# Side-chain requirements of a minibinder for a Gossypium RNase H domain

The target, an RNase H type-1 domain-containing protein from Gossypium: MIKLMWALIDTTSAIRANVAMSGGVVRDHDGNWIVGFTRFLGVYPLFEAEVWSILGGILILLNKGYRRAIILTDNLEVAQILNDLDLEDSGITMLRRTQRIMRLEGMWKIKHIPRNRN

The starting design, a 63-residue minibinder: MSKEEAFKEYLELIEYLKNNPKFKDYFKIKDDGEVIAGEPIDEESKKLGDKLFSLLRIMKEEQ

In silico complex, binder last:
């Protein structure tokens, strides 16, 4: 069964002592918790960690049958690059993979928000 | 709480969830190291999930 409702992915990433964490919370349109995820990335740039958080959320949602989501990120640079899909041909594998999935699978909107929004 | 304290508590919480059979279906660690927290099964699991992500937010918080 294909789920056509909008889901909300609230992504985040963090770095401590050269160790990156990524993750997020996925909620339905009523605010109910669907799933949370985290990943310990090791030595990893913060920009790429946030992209991983977005990709991870999208992949989890696709596996659950969701094809529409609003993705909230507090990383303005990531939001700008992902919203400008036609201009990005980077050497960053995770960015290319995310862009391809967003282009070919479902409908995904990236919104920049101030930090500490849940 | 400091970022270092939050990271330590995050790791301790992951170990607690990993070693507690009550949360076997709620909390999963995938082969690639990704942690998945599904829909809470009761108030305790909801509080633990909320704590997990609050610790992640503290590690990100500006000084």
């Amino acid at each position: 069964m294909i789920k056509l409702m909008w889901a909300l992915i609230d992504t985040t990433s963090a770095i401590r002592a050269n160790v990156a964490m990524s993750g997020g919370v996925v909620r339905d349109h009523d605010g109910n918790w669907i799933v949370g995820f985290t990943r310990f990335l090791g030595v990893y740039p913060l920009f790429e960690a946030e992209v991983w958080s977005i990709l991870g959320g999208i992949l989890i949602l696709l596996n659950k049958g969701y094809r529409r989501a609003i993705i909230l990120t507090d990383n303005l640079e990531v939001a700008q690059i992902l919203n400008d899909l036609d201009l990005e041909d980077s050497g960053i594998t995770m960015l290319r993979r995310t862009q391809r999935i967003m282009r070919l699978e479902g409908m995904w909107k990236i919104k920049h928000i101030p930090r500490n929004r849940n | 709480m400091s970022k270092e304290e939050a990271f330590k508590e995050y790791l301790e919480l992951i170990e607690y969830l990993k070693n507690n059979p009550k949360f076997k279906d709620y909390f999963k660690i995938k082969d690639d190291g990704e942690v998945i927290a599904g829909e809470p099964i009761d108030e305790e699991s909801k509080k633990l999930g909320d704590k997990l992500f609050s610790l992640l937010r503290i590690m990100k918080e500006e000084q």

The site lies mainly on the target's strands, around T12–R16, M21–V25 and I34–F40, with W33 and D74 in loops. The binder's second strand pairs with target G36 and T38, while its first and third helices lay F7, Y10, F53 and L56 against the sheet. Binder E4, D32, K60 and E62 form salt bridges with target R16, R39, D74 and R115, respectively.

All structures here are models, and the effects on binding are computed estimates without experimental test. Each candidate carries substitutions in the binder and is compared with the working design, the best found up to that point.

## 1. E39→P + K60→R

Predicted binding is essentially unchanged. Proline in the binder's loop rests on target I34, which glutamate only grazed. In helix 3, arginine preserves lysine's salt bridge to target D74 and reaches T11 and T12, though it lies near the like-charged R115. The starting design is retained.

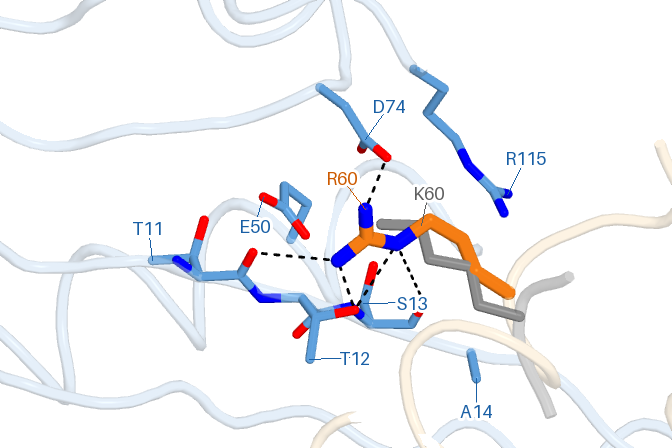
K60→R near target T11, T12, D74 and R115, with the old side chain gray, the new one orange and target residues blue. Only one of the repeated predictions is pictured each time, with dashes for its possible hydrogen bonds; some don't hold up in repeat predictions, and the text doesn't count them.

## 2. F7→I + D32→K

This pair reduces predicted binding, and no reliable pose emerges. F7 had covered target R16, M21 and F40, a span isoleucine may be too short to fill. Lysine puts a positive charge where D32 paired with target R39. Either could be responsible.

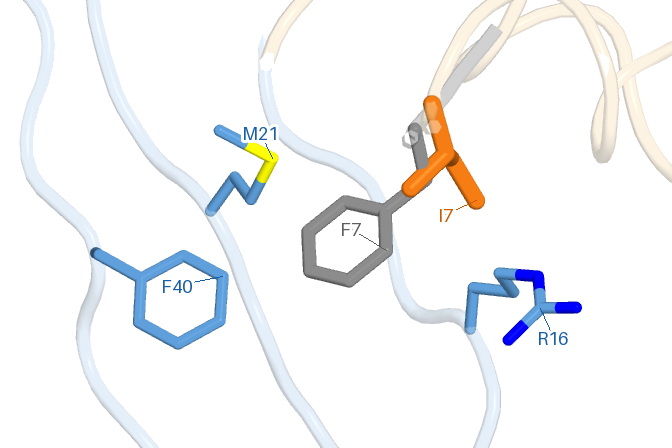
F7→I with target R16, M21 and F40.

## 3. E34→L + E62→N

Predicted binding improves, and this candidate becomes the working design. On strand 2, leucine settles against target F37 and R39, where glutamate made only glancing contact. Asparagine gives up the salt bridge to target R115. The added nonpolar packing plausibly outweighs that loss, although neither substitution is tested alone.

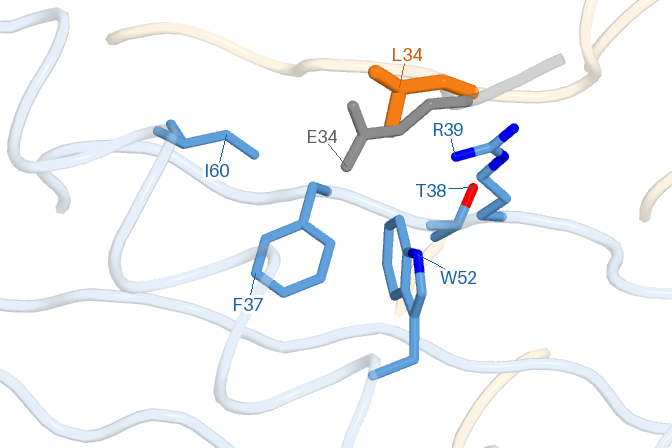
E34→L among target F37, T38, R39, W52 and I60.

## 4. L56→V + R57→A + K60→Y

These helix 3 substitutions sharply reduce predicted binding. Leucine touched target T12, M21, G23 and T38, whereas valine reaches only T38. Tyrosine lies along target T12–A14 but cannot replace lysine's salt bridges to E50 and D74. Position 57 makes no lasting contact in either form, so the other changes are likelier causes.

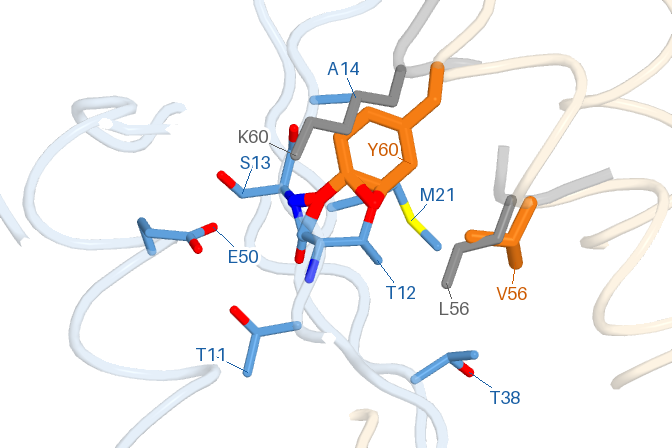
K60→Y and L56→V with target T11–A14, M21, T38 and E50.

## 5. L34→F + K60→P

Predicted binding falls steeply, leaving no dependable model of the complex. Proline removes lysine's salt bridges and may distort the end of helix 3. Phenylalanine may also fit less well than leucine against target F37 and R39.

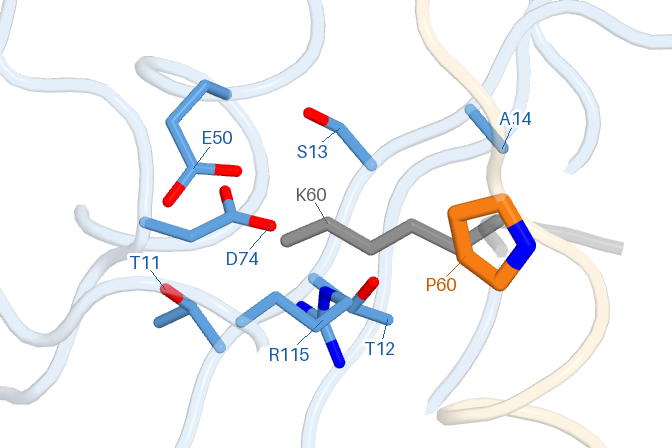
K60→P near target T11–A14, E50, D74 and R115.

## 6. E39→I + F53→N + M59→K

The outcome is a large reduction in predicted binding, with no trustworthy pose. In helix 3, F53 had covered target V25, W33 and G36–T38, and M59 had met I15 and M21. Polar replacements probably suit these largely nonpolar surfaces poorly. Binder E39 had little contact to lose.

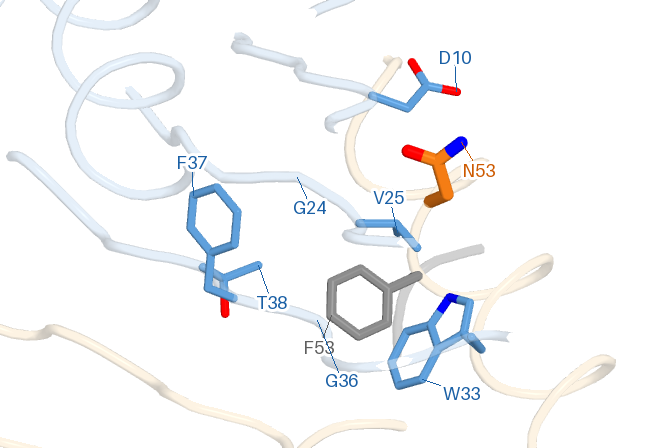
F53→N with target V25, W33 and G36–T38.

## 7. R57→H + M59→V

Predicted binding is greatly reduced. Neither residue at position 57 engages the target steadily, but valine merely brushes target A14 and M21, where methionine lay against I15 and M21. Binder L56 and K60 also lose contacts, suggesting that methionine's length helps seat helix 3.

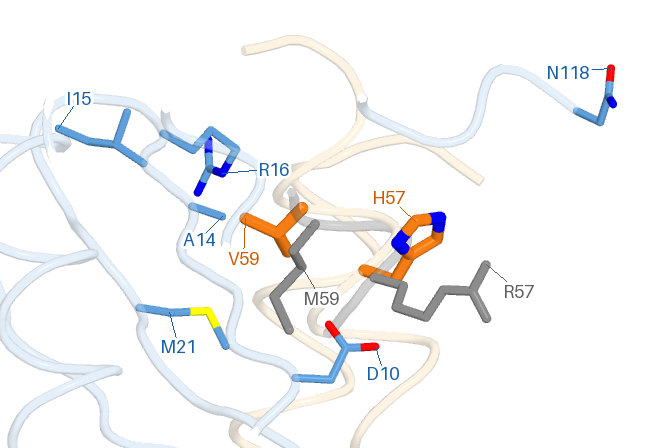
M59→V and R57→H near target D10, A14, I15 and M21.

## 8. G33→T + R57→K + K60→I

Here predicted binding drops markedly. Isoleucine forfeits lysine's salt bridges and scarcely reaches target T11, while position 57 remains out of contact. Threonine adds little contact on strand 2, and the pairing slips: binder L34 replaces V35 as backbone partner of target T38, and binder D32 loses its bridge to R39. Both the lost charge and the slippage may contribute.

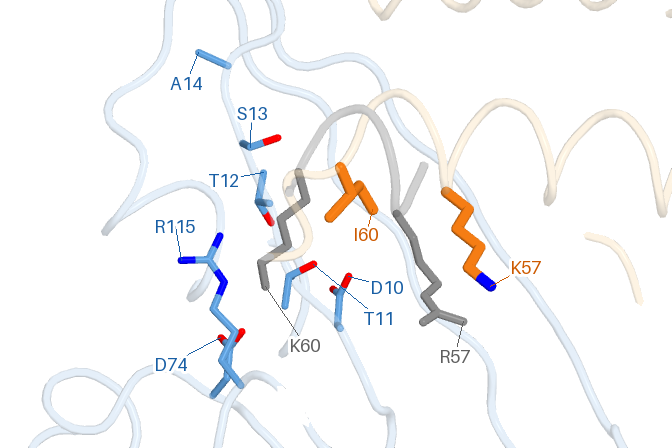
K60→I and R57→K near target D10–A14, D74 and R115.

## 9. D32→T + L34→W

Predicted binding is much reduced. Tryptophan covers more of the target than leucine, adding T38 and G56, but threonine cannot sustain aspartate's salt bridge to R39. Binder A37 also loses its hydrogen bond to target W33. The extra bulk apparently fails to compensate and may itself be unfavorable.

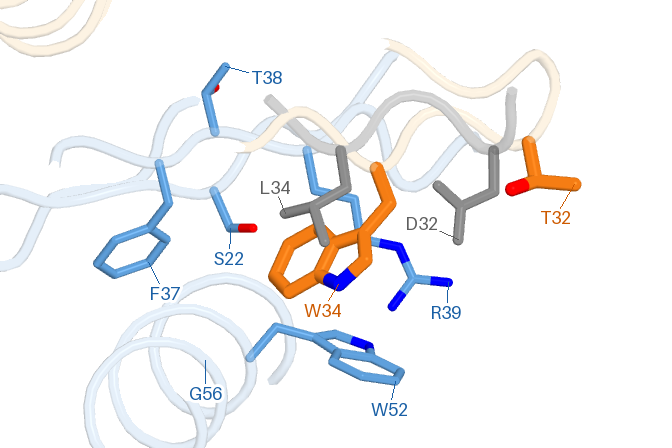
L34→W and D32→T with target F37, T38, R39 and G56.

## 10. G38→Y + G49→R

Replacing these glycines improves predicted binding, and both substitutions enter the working design. Tyrosine in the loop trades a backbone hydrogen bond to target W33 for packing on target V35. Arginine reaches W33 from helix 3, where glycine made no steady contact. Its long, charged side chain generally suits an aromatic ring, but the gain belongs to the pair.

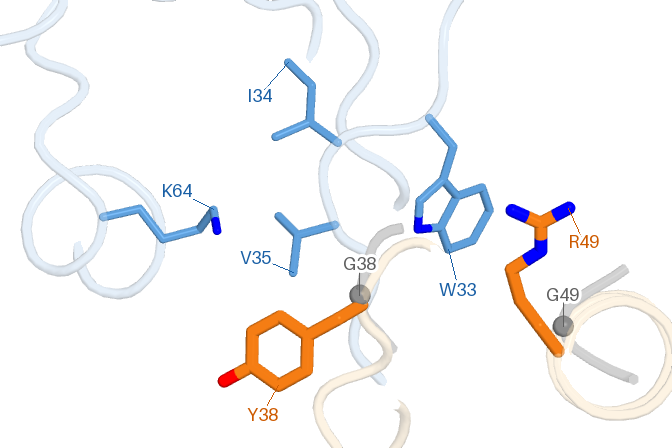
G38→Y and G49→R beside target W33, I34 and V35.

## 11. D32→Y + R49→V

Predicted binding declines substantially, and the pose shifts. Valine still contacts target W33, but tyrosine only skims R39, in place of aspartate's salt bridge. Binder G33 loses its backbone bond to target F40, and binder F7 and Y10 lose packing. The missing charge pair may have helped hold the binder in position.

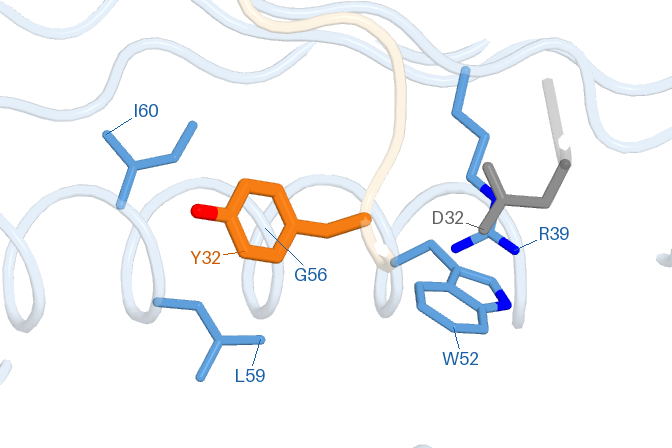
D32→Y near target R39, W52 and L59, with the old binder laid onto the new pose.

## 12. E4→Q + E39→V

There is no appreciable change in predicted binding. In helix 1, glutamine bonds to the backbone of target I15, replacing a marginal contact with R16. Valine keeps the loop's contact with target W33 and adds I34. These small additions bring no evident benefit, and the working design stands.

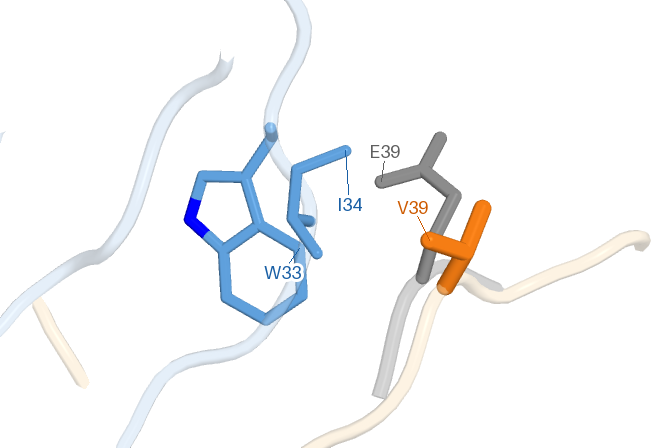
E39→V beside target W33 and I34.

## 13. K3→F + E4→D + E9→K

Predicted binding improves greatly, and all these helix 1 substitutions are carried forward. Lysine at position 3 hardly met target I15, whereas phenylalanine spreads across A14, I15, R16 and V19. Aspartate forms a salt bridge with target R16, which glutamate had only brushed. Position 9 stays off the interface, so the ring and the charge pair probably share the gain.

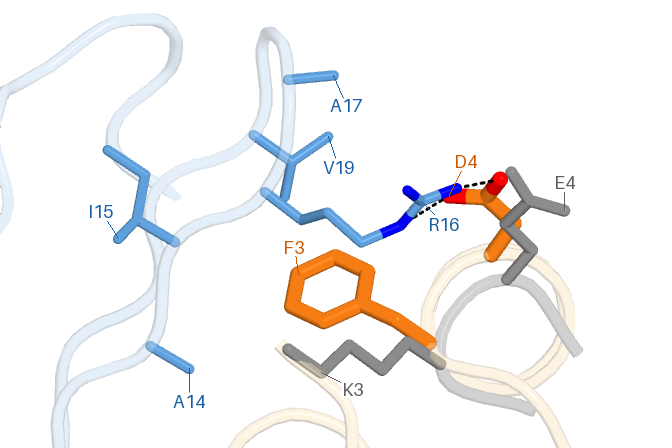
K3→F and E4→D with target A14–A17 and V19.

## 14. V35→T + Y38→I + Q63→V

A large reduction in predicted binding follows. Threonine hydrogen-bonds to target R39, but binder I36 takes over the backbone pairing with T38. Isoleucine at position 38 leaves target V35 to pair with G36. The terminal valine touches target I15 without glutamine's hydrogen bond, and binder D4 loses its bridge to R16. The displaced strand is a plausible cause.

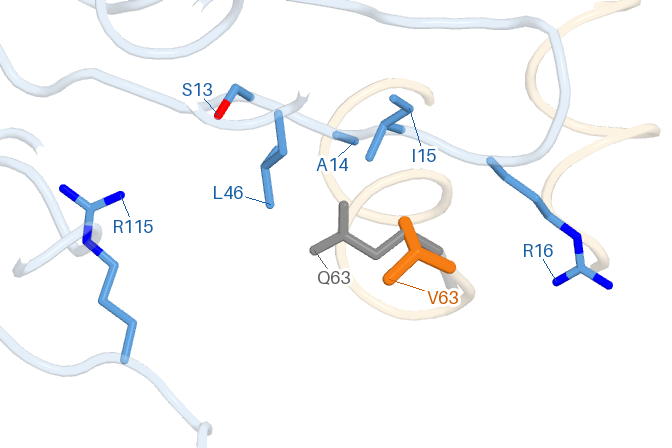
Q63→V near target S13–R16, L46 and R115.

## 15. G33→V + K60→T

Predicted binding is strongly reduced. Threonine hydrogen-bonds to target T12 and S13 but lacks lysine's bridge to D74. Valine leans on target R39, giving up glycine's backbone bond to F40, and the strand slips as in candidate 8. The recurrence suggests that branched residues at position 33 disturb the pairing, although both candidates also lose K60.

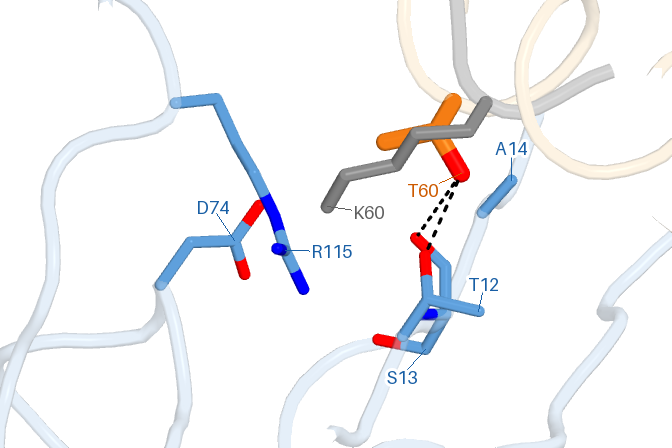
K60→T with target T12, S13, A14 and D74.

## 16. F3→Y + F53→L

Predicted binding stays about level. Tyrosine retains phenylalanine's packing and adds hydrogen bonds to the backbone of target A14 and V19. Leucine keeps only target G36 from the broad footprint of F53. A gain may offset a loss, or both may be tolerated. Neither is adopted.

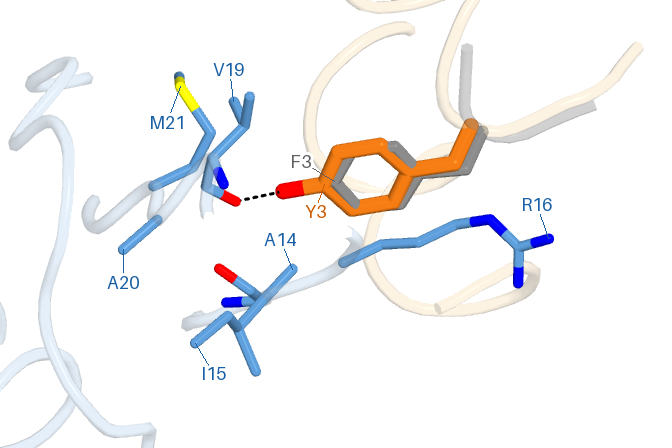
F3→Y with target A14, I15, R16 and V19.

## 17. F3→R + Q63→A

This combination reduces predicted binding considerably. Arginine contacts target I15 and bonds to its backbone, but abandons A14, R16 and V19. Alanine loses glutamine's hold on target A14 and I15. Both ends of the binder thus appear to loosen from the same patch.

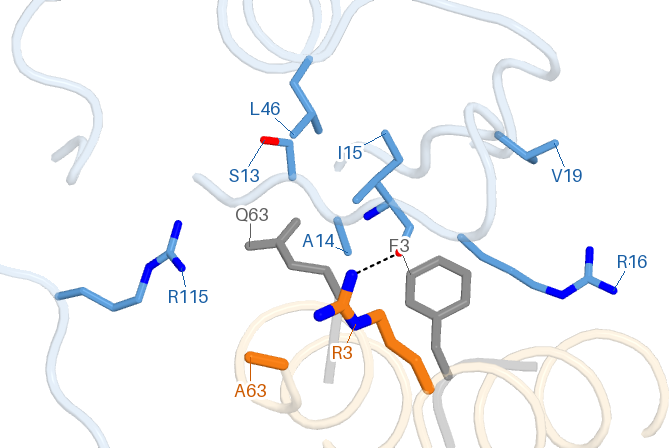
F3→R and Q63→A near target S13–R16 and V19.

## 18. A37→L + R49→I

Predicted binding is reduced. Leucine keeps alanine's backbone bond to target G36 and adds packing on W33, which isoleucine, like arginine, also touches. However, binder L52 and F53 lose contact with target T38 and F37, respectively. Crowding near W33 or the loss of arginine may be responsible, but the contacts do not settle this.

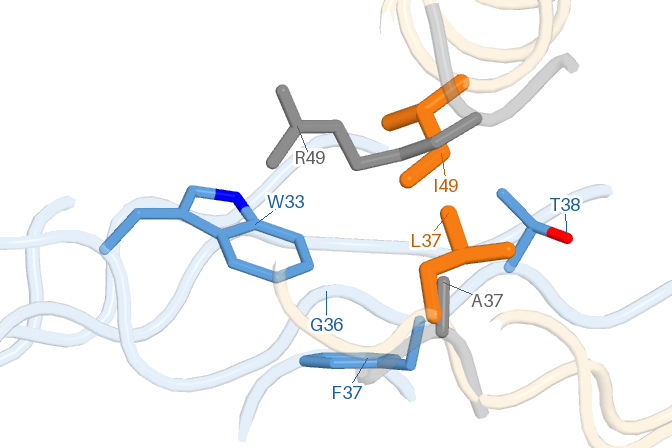
A37→L and R49→I with target W33 and G36–T38.

## 19. F3→L + F7→Y + E39→D

Predicted binding is far lower. Leucine retains only target I15 from the patch beneath F3, and tyrosine keeps F40 but loses V19 and M21. Aspartate still touches target W33, so the diminished packing of helix 1 is the likelier explanation.

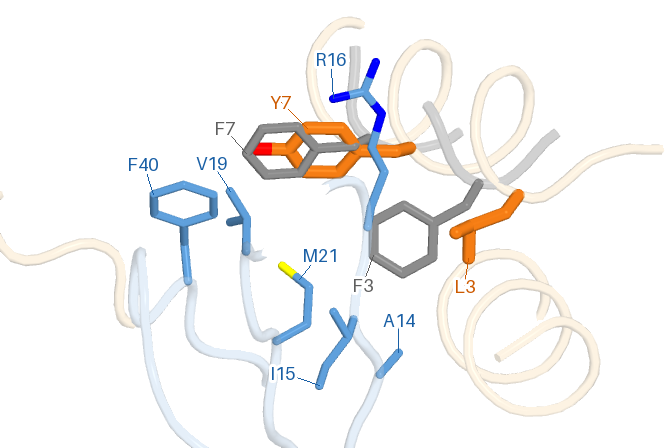
F3→L and F7→Y with target A14–R16, V19, M21 and F40.

## The resulting design and what the target favors

The best design overall is candidate 13, which carries K3→F + E4→D + E9→K + E34→L + G38→Y + G49→R + E62→N. Its predicted binding is greatly improved over the start, and its interface is modeled with confidence.

Its sequence is: MSFDEAFKKYLELIEYLKNNPKFKDYFKIKDDGLVIAYEPIDEESKKLRDKLFSLLRIMKENQ

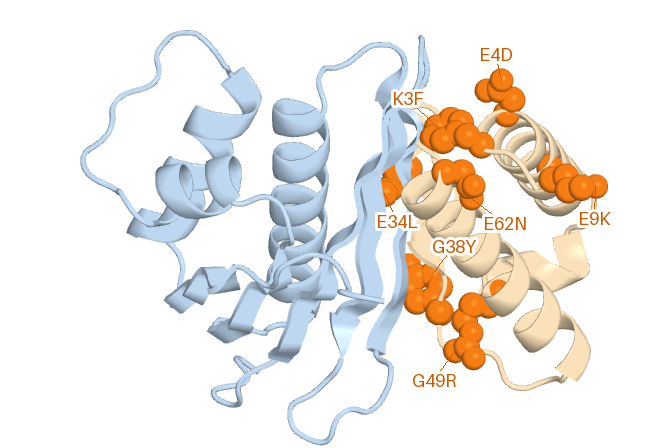
The final complex, with the target pale blue, the binder pale orange and side chains that differ from the start as orange spheres.

Although no substitution is tested alone, the predictions favor an aromatic ring at binder position 3, over target A14–R16 and V19, with F7 and Y10 covering M21 and its neighbors. They favor G33, V35 and A37 pairing with target F40, T38 and G36, alongside leucine at 34 and tyrosine at 38. Helix 3 appears best served by R49 against target W33 and sizeable nonpolar residues at 53, 56 and 59. The preferred charges are acidic at 4 and 32, facing target R16 and R39, and basic at 60, facing D74. Binder position 39 seems more permissive.

The models argue against removing the charge at 32 or 60, placing branched residues at 33, shortening 56 or 59, or giving up the ring at 3 or 7. Additional contacts offer little predicted benefit when they come with a displaced strand or a lost salt bridge to target R39 or D74.